# Mutating a nanobody against a DUF3303 domain-containing protein

Our target is a DUF3303 domain-containing protein: MKFMMTFHWAPDKEQRAEAIDRFLRTGGLPPEGIQLLGRWTSADLGSGFDLLETDDAAKLTEFAYQWSDLMELEIMPVLEDAELAAVLGRVAKK

Our starting nanobody, numbered sequentially along its chain: EVQLVESGGGVVQPGGSLRLSCAASGFTLSDANIYWYRQAAGIERELIASIVGDVRPYYVDSVKGRFTISRDNSENTMYLQMNSLRAEDTGLYYCAAASYRDPSGFRYMYSYWGQGTLVTVSS

Here is the predicted structure of the unmutated complex.
């Protein structure tokens, strides 16, 4: 199942410096059981987006916890186009 | 088939040395981020050394100056040289790697984990 994790960098200079250092040490590697399918960072360095795949929601919470001291995080399930089309086909049918 | 396989663990006296190996198959380590983790009994798995990108290696303070992470691209293998071992270094050691792949025009970062090799430092 796929999830989008959105993270927001703190504006505080010391917290940003620590977040950069931790990223350089870890590469942002998620816990075992999560695959990172893509990572994008906004050009203003204010936010970022991880597309994640896992079948274990507890691992998502573990990943969020590893970063929640430095960033504000949101996690939402996402559908790819084929999955969305299947849902829309069902709800449009009577 | 993609694998990371650790070897080189064992029993060693305090002050001794061990060299852990982690052989990769099914992907190339040359462009991967590489990691060593340690898990002592009753403690969470801890990052102890890494090479991320072309940045100089990272070491946790407790192993800095004693342990060296490296890779050999010709053997597709990463290493952890452990010197001046102490009783508190006892634990299960895991290698990990993160590699980029580009199937069908998409770039993915895949992470891989070894199963661990036991290091026991005892007098």
């Amino acid at each position: 199942m796929k999830f989008m994790m959105t993270f927001h960098w703190a504006p505080d200079k010391e917290q940003r410096a620590e977040a950069i250092d931790r990223f350089l040490r870890t590469g942002g590697l998620p816990p075992e059981g999560i695959q990172l399918l893509g990572r994008w960072t906004s050009a203003d360095l204010g936010s970022g987006f991880d597309l994640l795949e896992t079948d274990d929601a507890a691992k998502l919470t573990e990943f969020a916890y590893q970063w929640s001291d430095l960033m504000e995080l949101e996690i939402m399930p996402v559908l790819e186009d084929a999955e969305l089309a299947a849902v829309l086909g069902r709800v449009a049918k009577k | 088939e993609v694998q990371l396989v650790e070897s080189g663990g064992g029993v060693v006296q305090p002050g001794g040395s061990l060299r852990l190996s982690c052989a990769a198959s099914g992907f190339t380590l040359s462009d991967a981020n590489i990691y060593w983790y340690r898990q002592a009994a009753g403690i969470e798995r801890e990052l102890i050394a890494s090479i991320v990108g072309d940045v100089r290696p990272y070491y946790v303070d407790s192993v800095k100056g004693r342990f060296t992470i490296s890779r050999d691209n010709s053997e597709n293998t990463m290493y952890l040289q452990m010197n001046s071992l102490r009783a508190e270094d006892t634990g299960l050691y895991y290698c990990a790697a993160a590699s980029y792949r580009d199937p069908s025009g998409f770039r993915y970062m895949y992470s891989y984990w070894g199963q661990g090799t036991l290091v026991t430092v005892s007098s």

Every structure and binding outcome here is a computational prediction, not a measurement.

## Step 1: Val55 to Arg and Ser111 to Asn

Mutating the binder's Val55 to Arg and Ser111 to Asn is predicted to be favorable for binding. In CDR2, valine has no steady contact, whereas arginine lies against target Leu24. In CDR3, asparagine keeps serine's backbone hydrogen bond to target Gln35, bonds to the backbone of Ile34 and Leu36, and nestles against Leu29, Pro30 and Gln35. We can't divide the credit, and both mutations enter the running best.

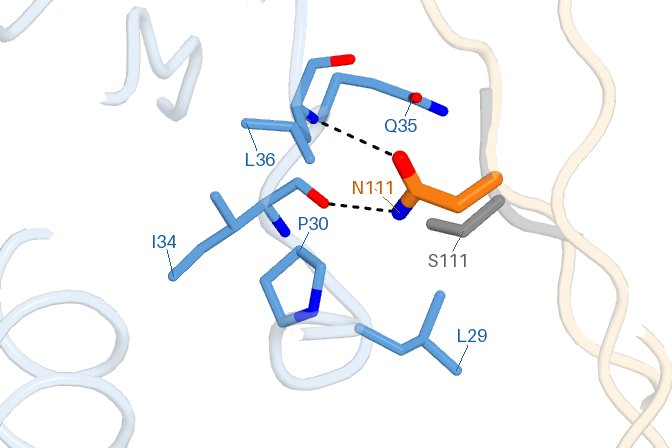
Ser111 to Asn, with the old side chain gray, the new one orange, and target Leu29, Pro30, Ile34, Gln35 and Leu36 blue. Each close-up shows one of several predicted models, with close polar atoms joined by dashes; the text follows the consensus of the predictions, so the two can differ.

## Step 2: Val52 to Ala

The predicted outcome for Val52 to Ala, against the running best, is a large loss. This CDR2 valine touches target Gly27. Alanine apparently falls short, and binder Arg55 also loses target Leu24. We keep valine.

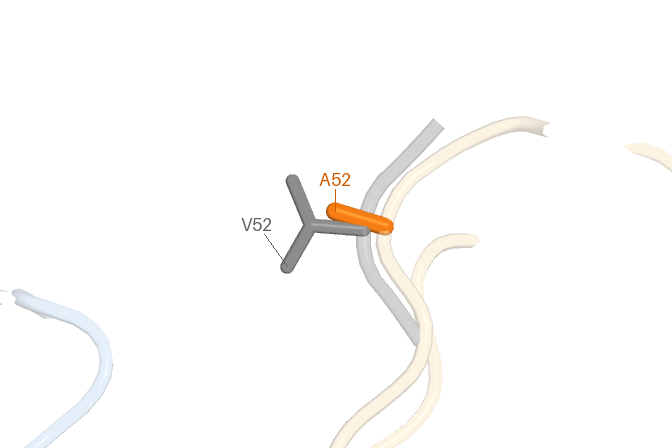
Val52 to Ala, with the old binder laid onto the new pose and no target residue close enough to draw.

## Step 3: Val52 to Ile and Tyr108 to Arg

Introduce Val52 to Ile and Tyr108 to Arg, and you get essentially no shift in predicted binding. Isoleucine adds target Arg25 and Thr26 to the Gly27 contact. In CDR3, arginine keeps tyrosine's contact with target Leu37 and forms a salt bridge with Glu80. Extra contacts need not mean progress, and we adopt neither mutation.

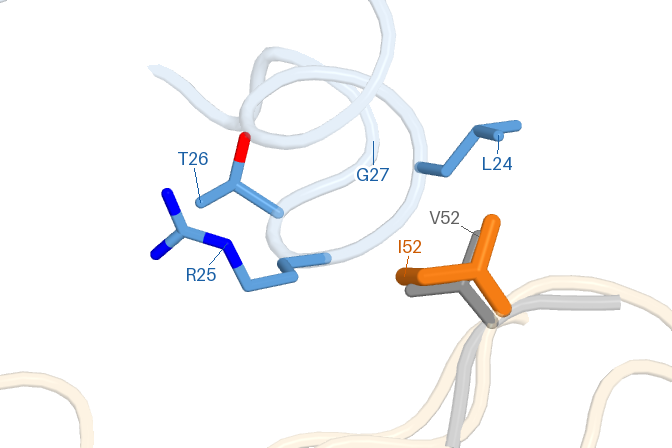
Val52 to Ile, beside target Leu24 through Gly27.

## Step 4: Arg55 to Trp and Tyr58 to Gln

Modeling suggests that with Arg55 to Trp and Tyr58 to Gln, the binder loses affinity. These CDR2 positions still touch target Leu24 and Arg25, respectively, and binder Tyr108 gains a hydrogen bond to target Glu80. The contacts don't explain the loss, and we drop the pair.

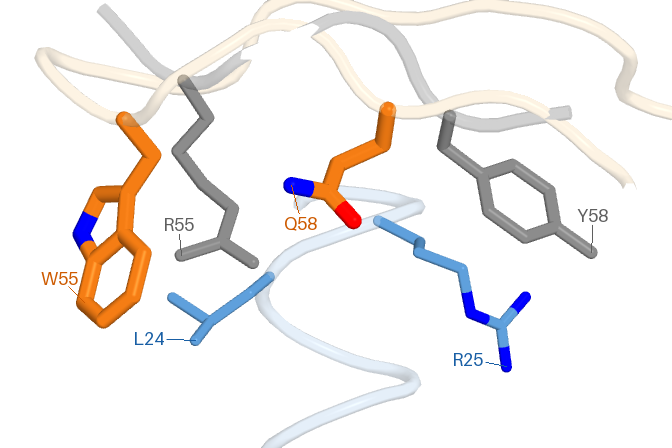
Arg55 to Trp and Tyr58 to Gln, with target Leu24 and Arg25.

## Step 5: Asn111 to Gln

Asn111 to Gln is predicted to be strongly unfavorable. The variant can't be placed reliably, so its contacts are uncertain. Perhaps the extra methylene carries the amide past the backbone of target Ile34 and Leu36. Asparagine stays.

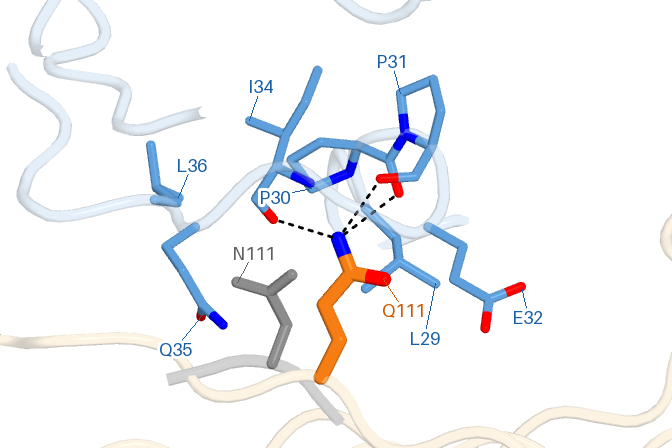
Asn111 to Gln, with target Leu29 through Glu32 and Ile34 through Leu36.

## Step 6: Ser99 to Gly

Compared with the running best, the computed outcome for Ser99 to Gly is a gain. Neither residue at this CDR3 position steadily touches the target, but binder Met109 now settles against target Leu37 and Gly38. Glycine's flexibility may let the loop sit better. We carry it forward.

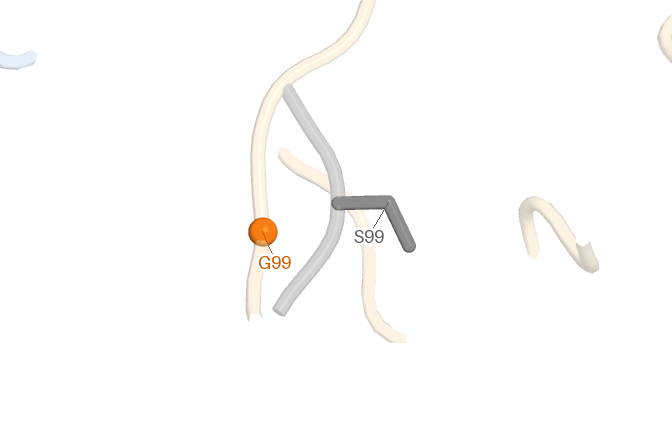
Ser99 to Gly, with no target residue near enough to draw.

## Step 7: Asn111 to Glu

Change Asn111 to Glu and you get a steep decline in predicted binding, with no trustworthy pose. Glutamate is longer and charged, and its carboxylate can't donate hydrogen bonds, so it probably suits the target backbone poorly. We keep asparagine.

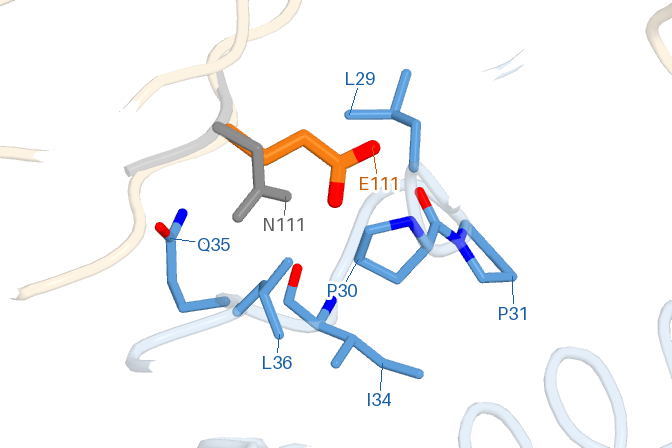
Asn111 to Glu, laid onto the earlier pose, near target Leu29, Ile34, Gln35 and Leu36.

## Step 8: Ala98 to Val

Modeling suggests that Ala98 to Val costs the binder a great deal of affinity. Either residue at this CDR3 position only grazes target Leu29, so the contacts offer no explanation. The branched side chain might crowd the binder's own loop. Alanine stays.

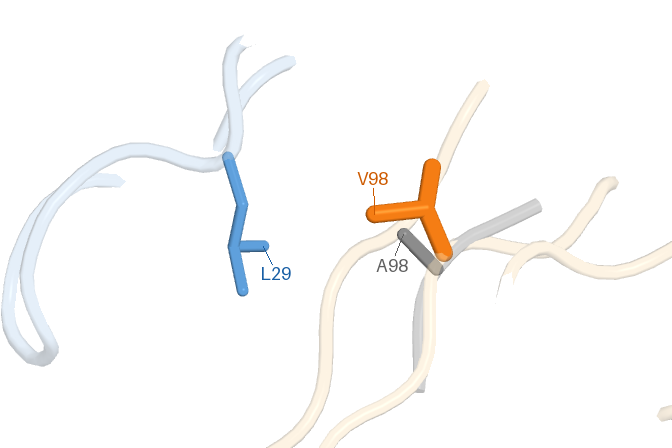
Ala98 to Val, beside target Leu29.

## Step 9: Tyr35 to Met

Tyr35 to Met is unfavorable for predicted binding. This CDR1 tyrosine rests against target Thr26 and Leu29 and hydrogen-bonds to the Thr26 backbone. Methionine, with neither ring nor hydroxyl, holds only Leu29. We keep tyrosine.

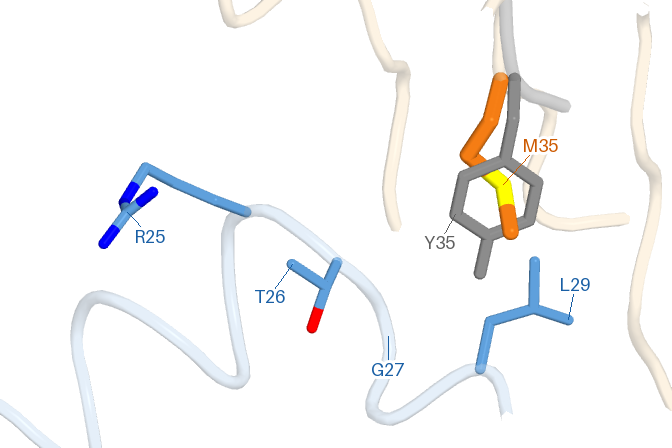
Tyr35 to Met, with target Arg25, Thr26, Gly27 and Leu29.

## Step 10: Tyr35 to Ala

For Tyr35 to Ala, the modeled outcome against the running best is a loss. Alanine keeps no steady contact with target Thr26 or Leu29, presumably because a methyl group can't reach them. We set it aside.

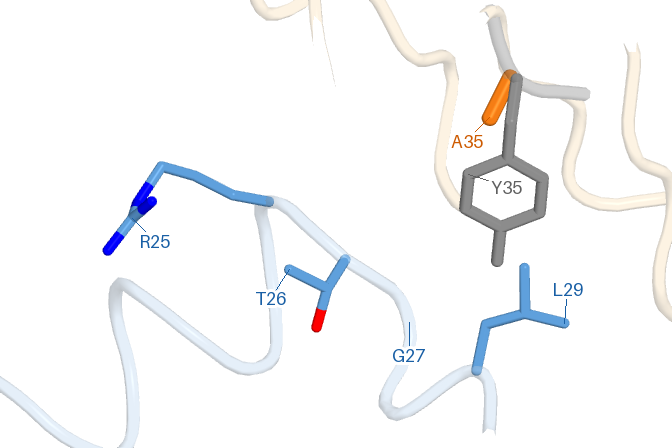
Tyr35 to Ala, with target Arg25, Thr26, Gly27 and Leu29.

## Step 11: Tyr35 to Lys

Introduce Tyr35 to Lys and predicted binding falls sharply. The pose is uncertain, but a plausible reading is that lysine gives up the ring's packing and also brings a charge beside the target's hydrophobic Leu29. Tyrosine stays.

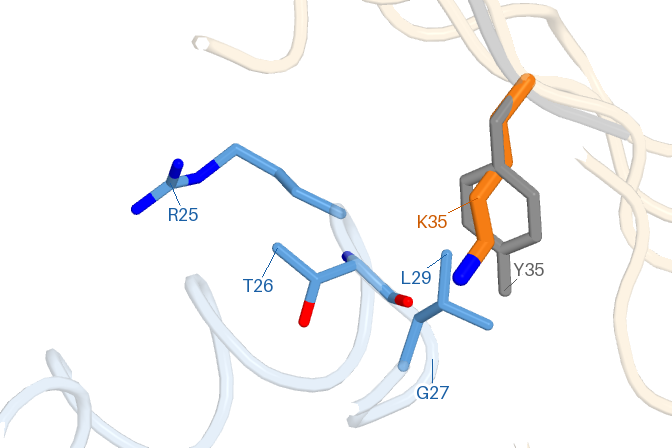
Tyr35 to Lys, laid onto the earlier pose, with target Arg25, Thr26, Gly27 and Leu29.

## Step 12: Asn111 to Gln, with Gly99 present

Modeling suggests that with Asn111 to Gln, the binder now carrying Gly99 loses much of its affinity. Again no reliable pose emerges. Glycine doesn't seem to help the longer amide replace asparagine against the target strand, and the running best stands.

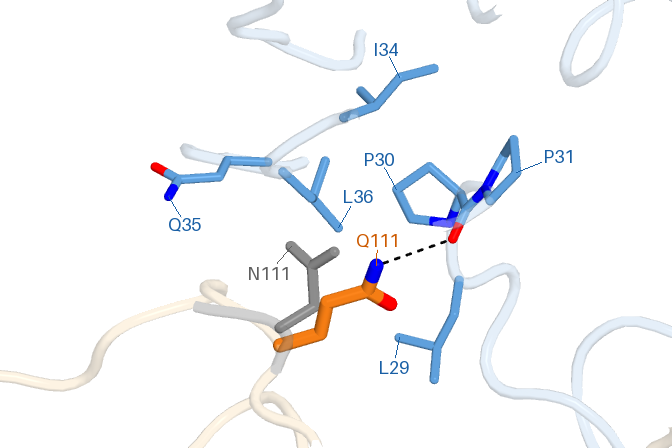
Asn111 to Gln, with target Leu29 through Pro31 and Ile34 through Leu36.

## Step 13: Gly53 to Phe

Gly53 to Phe is computed to be favorable for binding. Glycine makes no lasting contact from this CDR2 position, while phenylalanine lies against Phe23 and Leu24 on the target helix, probably burying hydrophobic surface. Binder Val52 also picks up target Leu24. In exchange, binder Tyr108 loses target Leu37, and binder Asn111 loses its backbone hydrogen bond to target Gln35. Phenylalanine joins the running best.

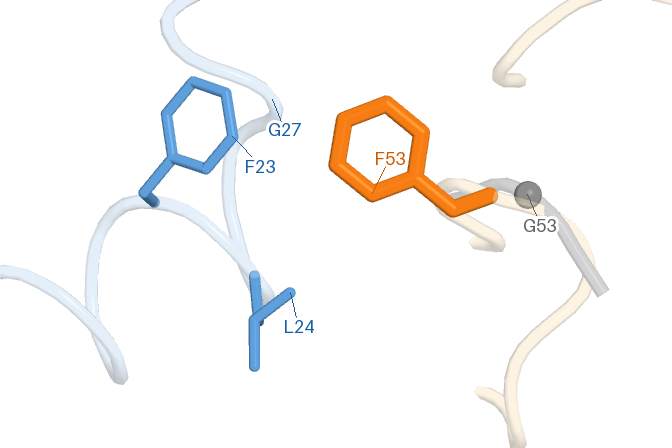
Gly53 to Phe, with target Phe23, Leu24 and Gly27.

## Step 14: Phe53 to Ile and Tyr112 to Pro

Against the running best, Phe53 to Ile with Tyr112 to Pro gives a large predicted loss, and the binder's placement is doubtful. Isoleucine removes the ring that meets target Phe23 and Leu24. Tyr112, in CDR3, has no steady target contact, but proline could distort the backbone beside binder Asn111. Either might be responsible, and we take neither.

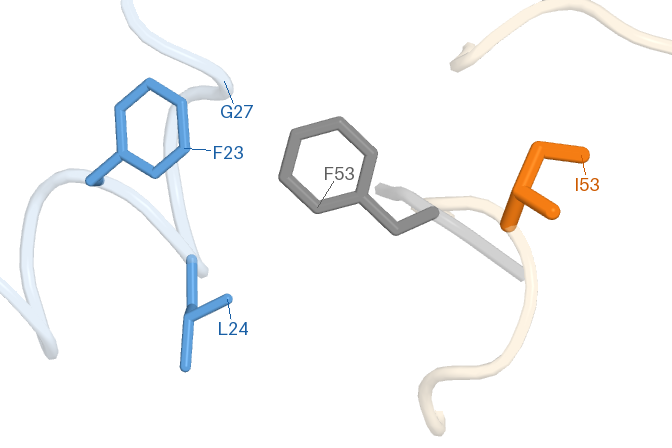
Phe53 to Ile, laid onto the earlier pose, with target Phe23, Leu24 and Gly27.

## Step 15: Asn33 to Leu and Arg55 to Leu

Combine Asn33 to Leu with Arg55 to Leu and you get a severe decline in modeled binding. Beforehand, Asn33 in CDR1 just brushes target Gly27, and Arg55 leans on target Leu24. Afterward there is no dependable pose to explain the result, and we can't single out either mutation. We drop both.

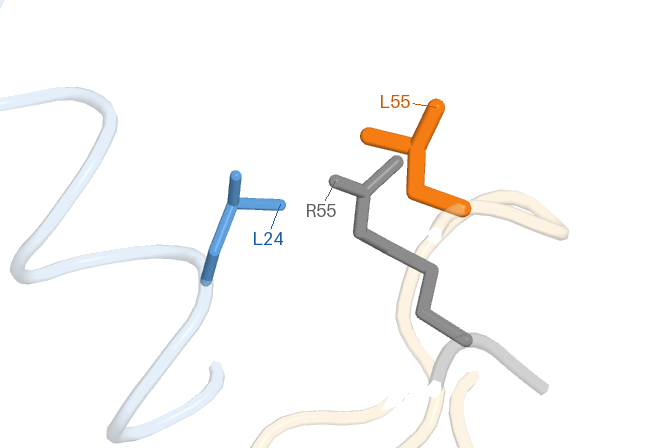
Arg55 to Leu, beside target Leu24.

## Step 16: Arg55 to Gly and Asn111 to Ser

Modeling suggests that with Arg55 to Gly and Asn111 to Ser, the binder loses affinity. Glycine gives up target Leu24. Serine hydrogen-bonds to target Gln35 but lacks asparagine's packing and its bonds to the Ile34 and Leu36 backbone. Binder Met109 also loses target Gly38 and Arg39. New contacts from binder Phe53 and Tyr108 apparently don't compensate, so the running best stands.

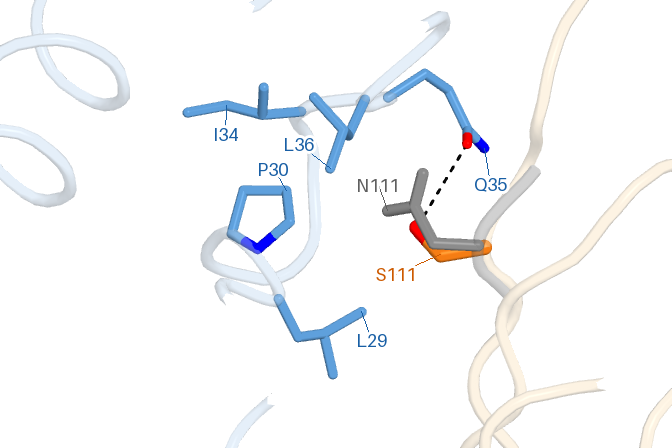
Asn111 to Ser, with target Leu29, Pro30, Ile34, Gln35 and Leu36.

## Together: Gly53 to Phe, Val55 to Arg, Ser99 to Gly and Ser111 to Asn

Our overall best, from step 13, carries these four mutations. It is predicted to bind far better than the starting nanobody, though confidence in its modeled interface is moderate.

Its sequence: EVQLVESGGGVVQPGGSLRLSCAASGFTLSDANIYWYRQAAGIERELIASIVFDRRPYYVDSVKGRFTISRDNSENTMYLQMNSLRAEDTGLYYCAAAGYRDPSGFRYMYNYWGQGTLVTVSS

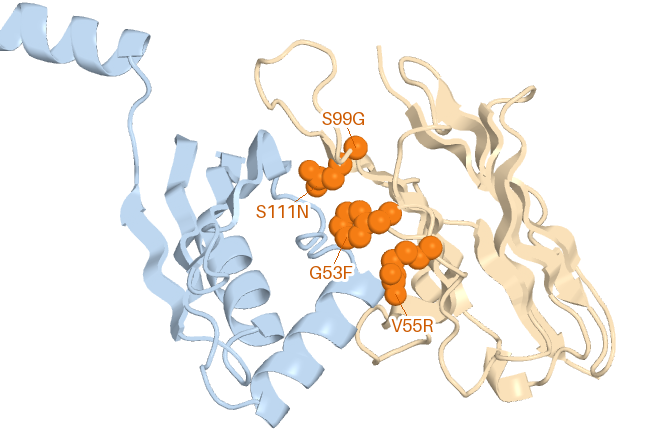
The whole final complex, with the target pale blue, the binder pale orange and side chains that differ from the start as orange spheres.

So what does this target want? Along its helix, the predictions favor nonpolar packing from CDR2: an aromatic ring at binder position 53 against target Phe23 and Leu24, and valine, or possibly isoleucine, at binder position 52. Binder Arg55 also covers Leu24, though it is never tested alone. At binder position 35, they favor tyrosine, which both bonds to the backbone of target Thr26 and rests against Leu29.

Along the target strand, they favor asparagine at binder position 111, a short amide that meets the backbone of target Ile34 and Leu36. Binder Met109 lies along target Leu36 through Arg39, apparently helped by glycine at binder position 99. The framework takes part too, although no step probes it: Tyr37 and Trp113 touch target Leu29, and binder Arg45 forms a salt bridge with target Glu32.

In the binder, the predictions argue against the longer glutamine or glutamate at 111, alanine at 52, valine at 98, and replacing Tyr35 with methionine, alanine or especially lysine.